The starting design is a 75-residue minibinder set against D-tyrosyl-tRNA(Tyr) deacylase from Coprothermobacter. All structures here are computed, and each ranking reflects a predicted interface rather than a measured affinity.

Target sequence: MILVISRVSSASITCDGKEIGSIDKGLVCFVGLEKGDNTENVRRGALKVSDIKIFENENGRLGLSLKDIDGSVMAVSNFTLAGFVEGRRLSFDNALPFEEAKSLFEEFCNSLDAKKKVCSVFGSYMEITMKHDGPVNVIFRI

Starting design: GKKPELEETFSVSPDPSNPDRVELMVTVKVKGGDDEVIVSMAIPKKEATPEKVEAKREDLSSIAREQLEDFLAEQ

The binder's third strand, from Glu36 to Ala42, pairs through backbone hydrogen bonds with the target's Pro135 to Arg141. Its helix lies alongside, reaching from a target loop bearing Arg61 and Leu62, past Ile52, to a target helix bearing Arg44 and Lys48. Each candidate is built on the best design so far, the incumbent, and compared with it. Swaps always name binder residues.

## Candidate 1: S40T

S40T ranks level with the starting design, which remains the incumbent. Binder Ser40 hydrogen-bonds to target Asn137 backbone to backbone, and threonine does the same. The bond does not involve the side chain, which probably explains why an extra methyl matters so little.

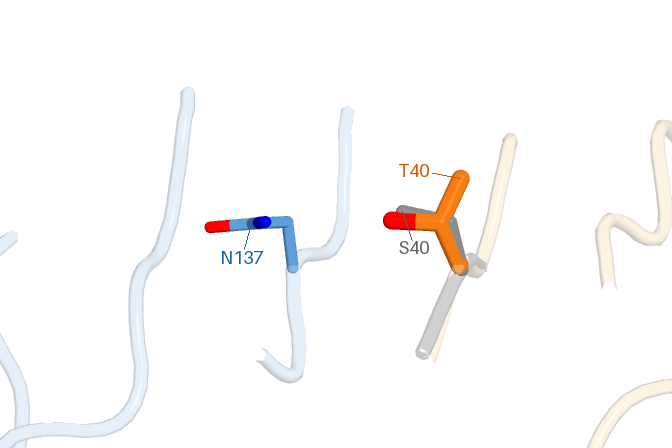
S40T beside target Asn137, with the old side chain gray, the new one orange and the target blue. Here and below, any dashes link polar atoms that lie close in one sampled model; a bond that most other predictions lack is treated as absent in the text.

## Candidate 2: D59F, L60M

With D59F and L60M together, the design ranks far lower, and both are dropped. In the incumbent's helix, Asp59 lies against target Arg61 and Leu62, forming a salt bridge with the arginine and a hydrogen bond to the leucine's backbone. Binder Leu60 only grazes Leu62. The candidate cannot be placed reliably on the target. Phenylalanine can supply neither of aspartate's polar bonds, a plausible cause, though the methionine may contribute.

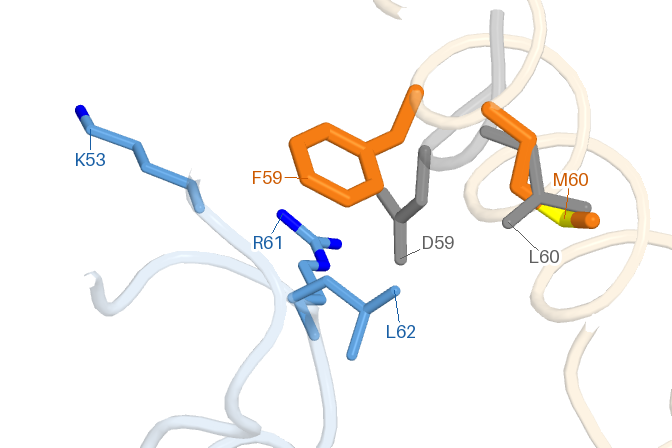
D59F and L60M with target Lys53, Arg61 and Leu62.

## Candidate 3: D59M, F71L

The pairing of D59M and F71L ranks lower and is set aside. Its placement is too uncertain to read new contacts. Methionine removes the charge that binder Asp59 offers target Arg61, while leucine shrinks the ring that rests against target Arg44, Lys48 and Ile142. Either change could account for the drop.

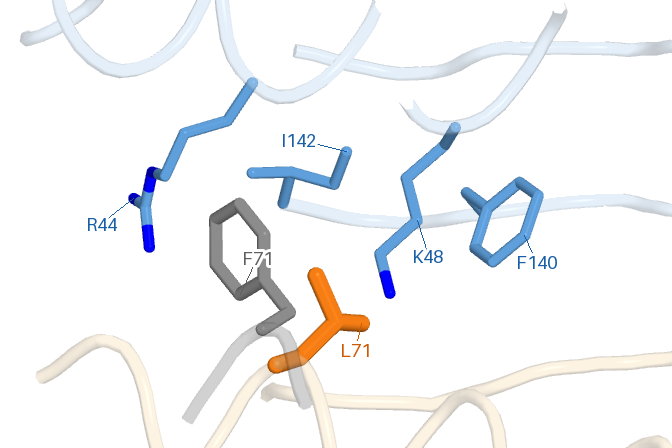
F71L with target Arg44, Lys48, Phe140 and Ile142.

## Candidate 4: D70E

D70E leaves the ranking about where it was and is not kept. Asp70, on the binder helix, scarcely reaches target Lys48, whereas the longer glutamate forms a salt bridge with it. Meanwhile binder Met41 loses contact with target Leu62. The changes may offset each other, or the new ion pair may simply be worth little.

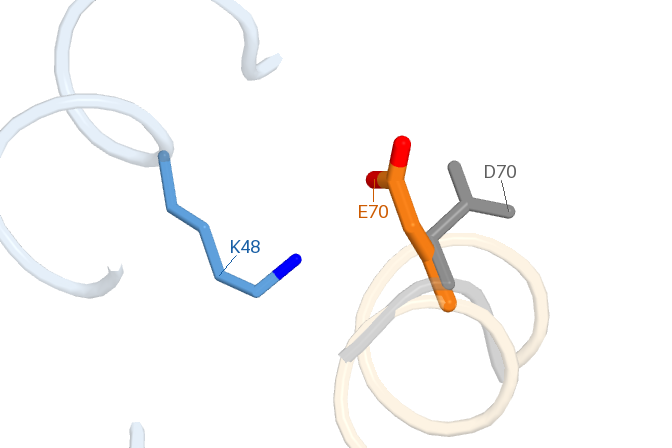
D70E beside target Lys48.

## Candidate 5: V39R, K56R

Combining V39R with K56R ranks far lower, so the incumbent stands. Binder Val39 sits on the paired strand against target Val138, and binder Lys56 hydrogen-bonds to the backbone of target Gly60. No trustworthy arrangement emerges for the candidate. A long, charged arginine in a nonpolar spot seems the likelier problem, but the swaps are not separated.

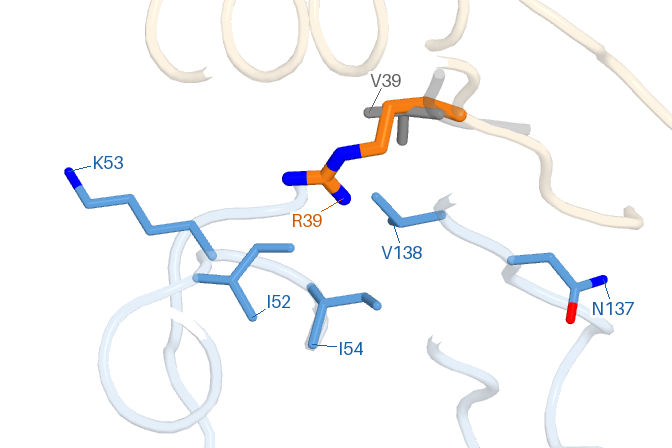
V39R with target Ile52, Lys53, Ile54, Asn137 and Val138.

## Candidate 6: L72D

L72D ranks about even and is left behind. Leu72, near the end of the binder helix, just brushes target Arg44, and aspartate makes no lasting contact despite its complementary charge. Elsewhere, binder Glu36 loses its side-chain contacts with target Arg141, and binder Gln67 leaves target Ile52, without evident cost.

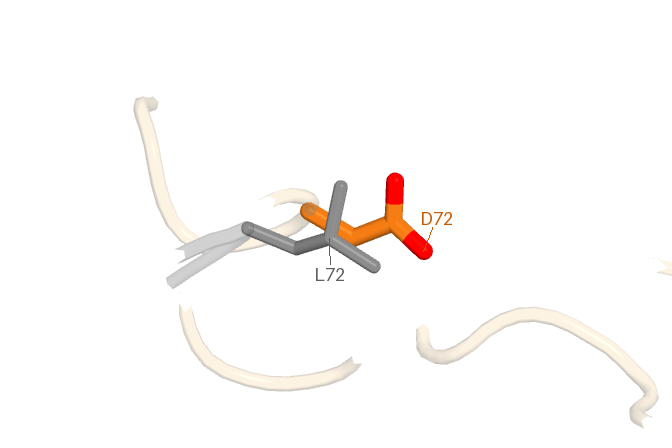
L72D, with no target residue close enough to be drawn.

## Candidate 7: L72I

The ranking holds steady with L72I, and the incumbent is unchanged. Isoleucine skims target Arg44 just as leucine does. With charged and nonpolar replacements faring alike, binder position 72 appears peripheral.

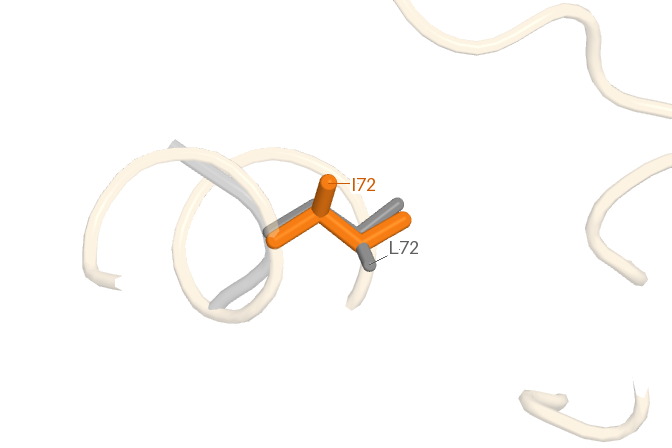
L72I, with no target residue near enough to show.

## Candidate 8: V39I

V39I ranks higher and becomes the incumbent. Both side chains rest against target Val138. Isoleucine keeps the branched shape that suits a strand and adds a carbon, so it may fill the space more snugly. The contacts alone do not explain the gain: no new partner appears, binder Met41 loses target Leu62, and binder Ile63 loses target Ile54.

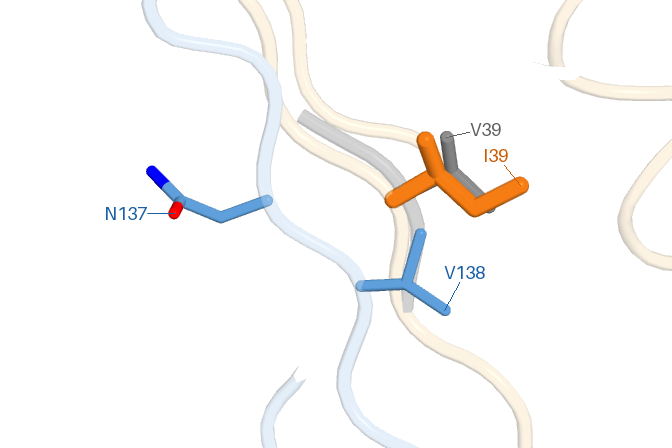
V39I with target Asn137 and Val138.

## Candidate 9: F71W

F71W lifts the design to a higher rank and is carried forward with V39I. Tryptophan retains phenylalanine's contacts with target Arg44, Lys48 and Ile142, along with the hydrogen bond from the binder backbone to Arg44, and extends to target Asn41. The broader ring probably covers more of the target helix, where arginine and lysine offer long hydrocarbon stems to lie against. In addition, binder Gln67 gains hydrogen bonds to Lys48, and binder Ala55 meets target Arg61.

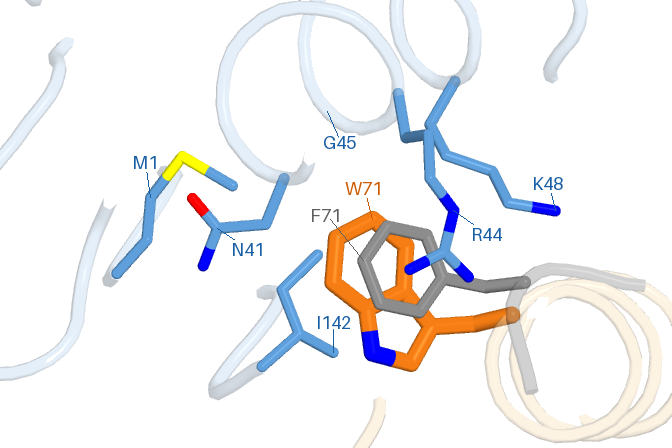
F71W with target Met1, Asn41, Arg44, Gly45, Lys48 and Ile142.

## Candidate 10: E54Q, Q67H

E54Q with Q67H ranks lower, and neither is retained. Binder position 54 has no persistent target contact as glutamate or glutamine. At binder position 67, histidine keeps target Ile52 and Phe140 and adds Asp51, but gives up the hydrogen bonds to Lys48. Binder Ala55 and Glu58 also lose their hold on target Arg61. These losses may outweigh new contacts from binder Ile38 to target Ile139 and binder Trp71 to target Gly45, though neither swap can be singled out.

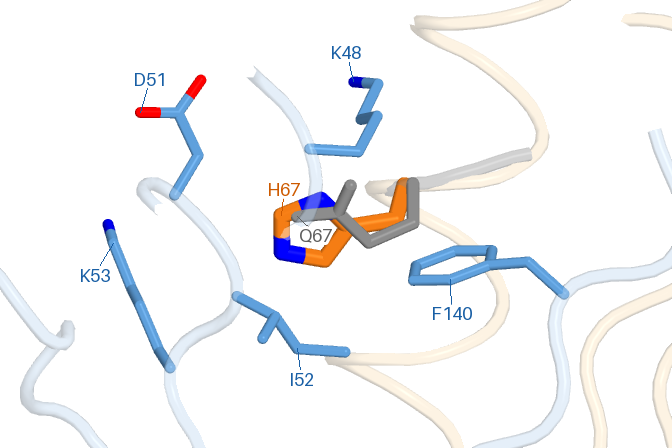
Q67H with target Lys48, Asp51, Ile52, Lys53 and Phe140.

## Candidate 11: E74D

E74D ranks much the same as the incumbent, which stays. Glu74, near the binder's C-terminus, forms a salt bridge with target Arg44, while the shorter aspartate hardly reaches it. That bridge seems dispensable.

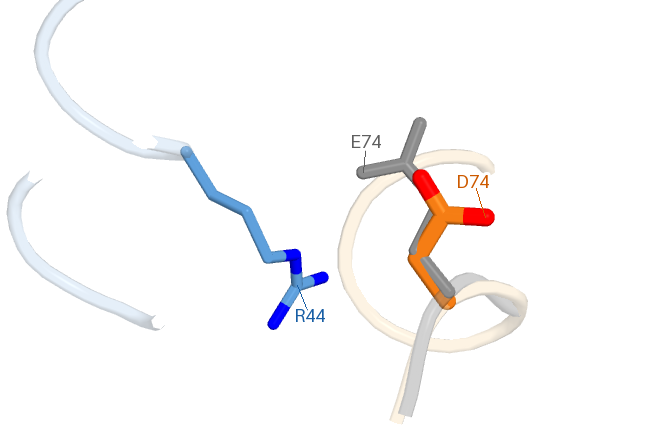
E74D beside target Arg44.

## Candidate 12: E74L

E74L ranks neither higher nor lower and is not adopted. Leucine trades the salt bridge for nonpolar contact with target Arg44, and binder Ala55 slips off target Arg61. Even the negative charge at binder position 74 appears optional.

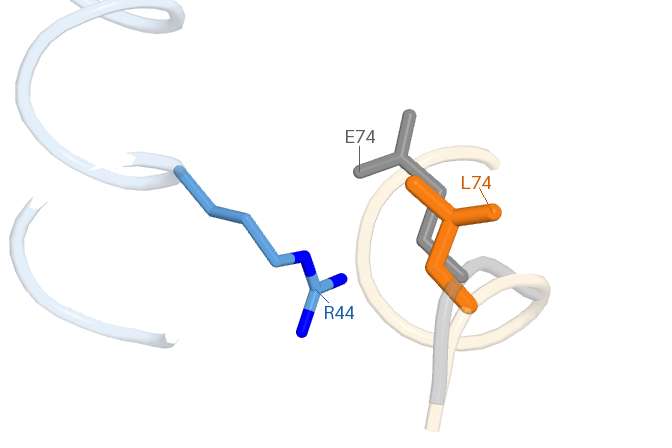
E74L beside target Arg44.

## Candidate 13: E36D

For E36D the ranking is essentially unchanged, so glutamate stays. At the start of the binder's paired strand, both residues lie against target Arg141 and hydrogen-bond to it backbone to backbone. Aspartate adds a salt bridge that this incumbent lacks, with no clear benefit.

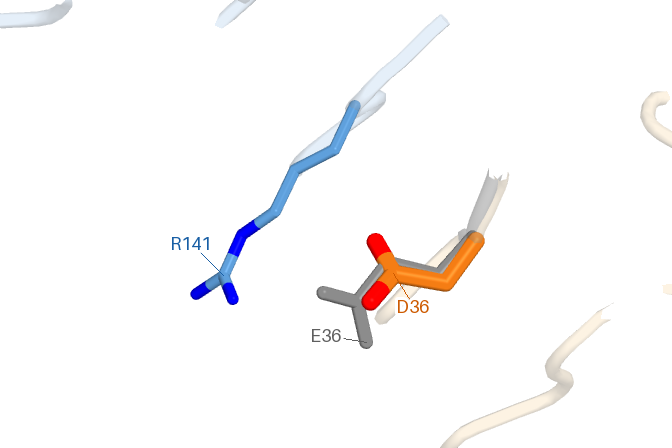
E36D beside target Arg141.

## Candidate 14: Q67H, E74Q

Together, Q67H and E74Q rank on a par with the incumbent and are not carried forward. This time binder His67 preserves the hydrogen bonds to target Lys48 and the contacts with Ile52 and Phe140, while also leaning on Lys48 and Asp51. Binder Gln74 replaces the salt bridge to target Arg44 with a hydrogen bond, and binder Asp70 gains a bridge to Lys48. Histidine may be tolerated here because glutamine's contacts survive.

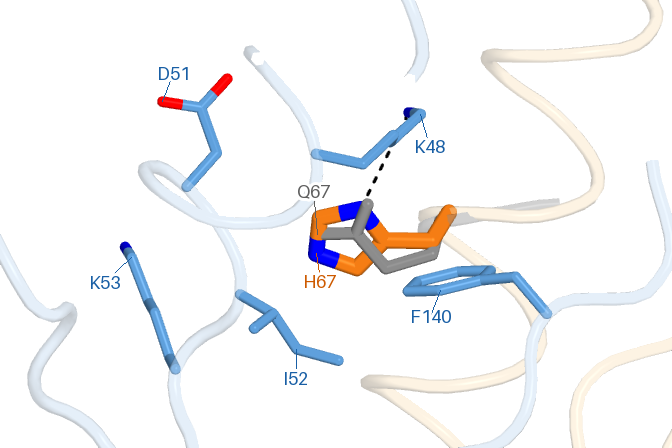
Q67H with target Lys48, Asp51, Ile52, Lys53 and Phe140.

## Candidate 15: V37I, K56L

The candidate carrying V37I and K56L ranks higher, and both join V39I and F71W in the incumbent. On the binder strand, Val37 touches target Phe140, whereas isoleucine spans Phe140 and Val138. On the binder helix, Leu56 gives up lysine's hydrogen bond to the target Gly60 backbone and only skims Gly60 and Leu62. Binder Lys52 takes over that bond, and binder Leu60 settles against target Leu62, although binder Gln67 loses its bonds to target Lys48. Fuller nonpolar packing is a reasonable explanation, but the credit belongs to the pair.

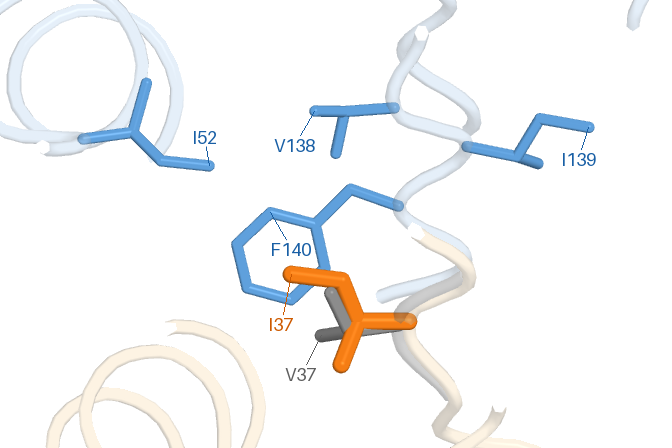
V37I with target Ile52, Val138, Ile139 and Phe140.

## Candidate 16: E36Q, L68E

E36Q plus L68E ranks lower, and both are discarded. In this incumbent, binder Glu36 lies against target Arg141 and forms a salt bridge with it; glutamine keeps only the backbone hydrogen bond. Binder position 68 is at the fringe of target Phe140 before and after. The lost Arg141 contacts could matter, but candidate 6 sheds them without penalty, so placing a charge near Phe140 is also suspect.

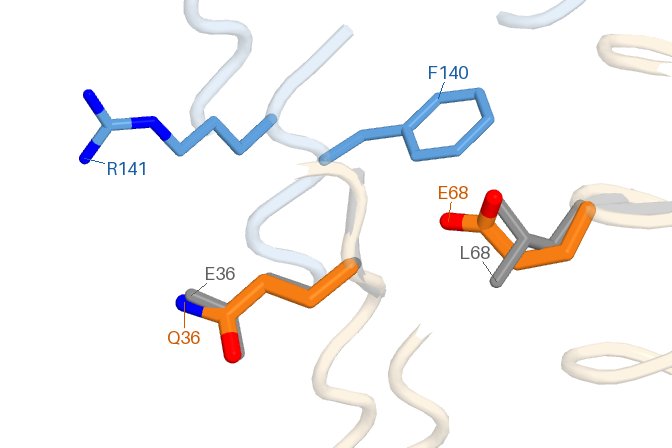
E36Q and L68E with target Phe140 and Arg141.

## Candidate 17: D34K

D34K makes no real difference to the ranking and is passed over. This binder loop position has only glancing contact with target Arg141 as either residue, probably too little for the charge reversal to tell.

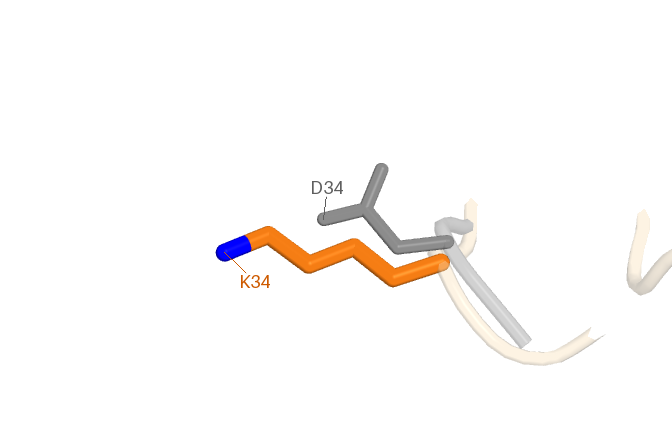
D34K, with no target residue within drawing range.

## Candidate 18: Q67H

On its own, Q67H ranks lower, and the incumbent keeps glutamine. Binder Gln67 lies against target Ile52 and Phe140; histidine holds Ile52 and reaches Asp51 but leaves Phe140. Binder Met41 and Asp59 lose packing against target Leu62, and binder Lys52 loses its bond to target Gly60. A new salt bridge from binder Glu74 to target Lys48 does not compensate. Across its appearances, the rigid ring seems acceptable only when glutamine's existing contacts are preserved.

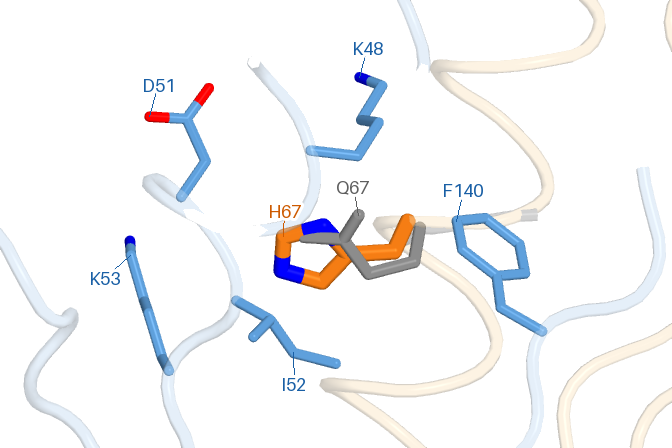
Q67H with target Lys48, Asp51, Ile52, Lys53 and Phe140.

## What the target wants

The best design overall is candidate 15, carrying V37I, V39I, K56L and F71W. It ranks far higher than the start, and its interface is predicted with confidence.

Final design: GKKPELEETFSVSPDPSNPDRVELMVTVKVKGGDDEIIISMAIPKKEATPEKVEALREDLSSIAREQLEDWLAEQ

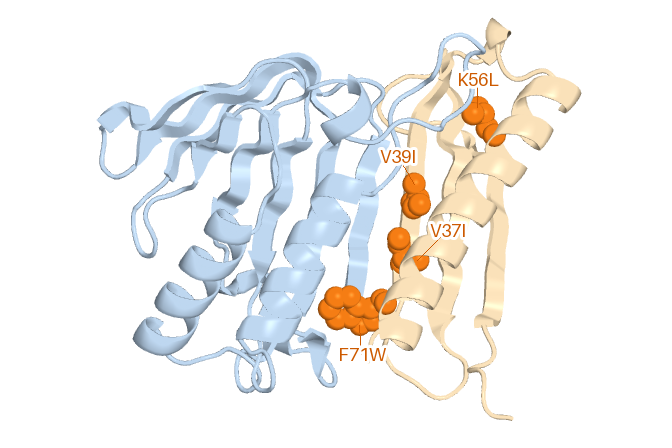
The final complex, with the target pale blue, the binder pale orange and side chains that differ from the start as orange spheres.

The predictions favor a binder strand whose residues 36, 38, 40 and 42 pair through their backbones with target Arg141, Ile139, Asn137 and Pro135. Between them belong nonpolar side chains: Ile37 and Ile39 over target Val138 and Phe140, and Met41 against target Val136 and Leu62. Isoleucine at 39 helps by itself, while Ile37 is supported only together with Leu56.

On the binder helix, they favor a large aromatic at 71, with tryptophan covering target Asn41, Arg44, Gly45, Lys48 and Ile142. Binder Leu60 and Ile63 supply nonpolar contact with target Leu62, and Ile63 and Gln67 with target Ile52. Binder Glu58 and Asp59 meet the charge of target Arg61. Asp59 looks worth preserving, although it is only ever replaced alongside another swap.

The modelled results argue against histidine at binder position 67. More tentatively, since these come in pairs, they discourage nonpolar replacements for Asp59, arginine at 39, a smaller side chain at 71, and neutralizing 36 while charging 68. The swaps tried at 34, 40, 70, 72 and 74 change little, and extra salt bridges at the rim bring no clear predicted gain. The better prospect is modestly larger nonpolar side chains where the binder already lies against the target.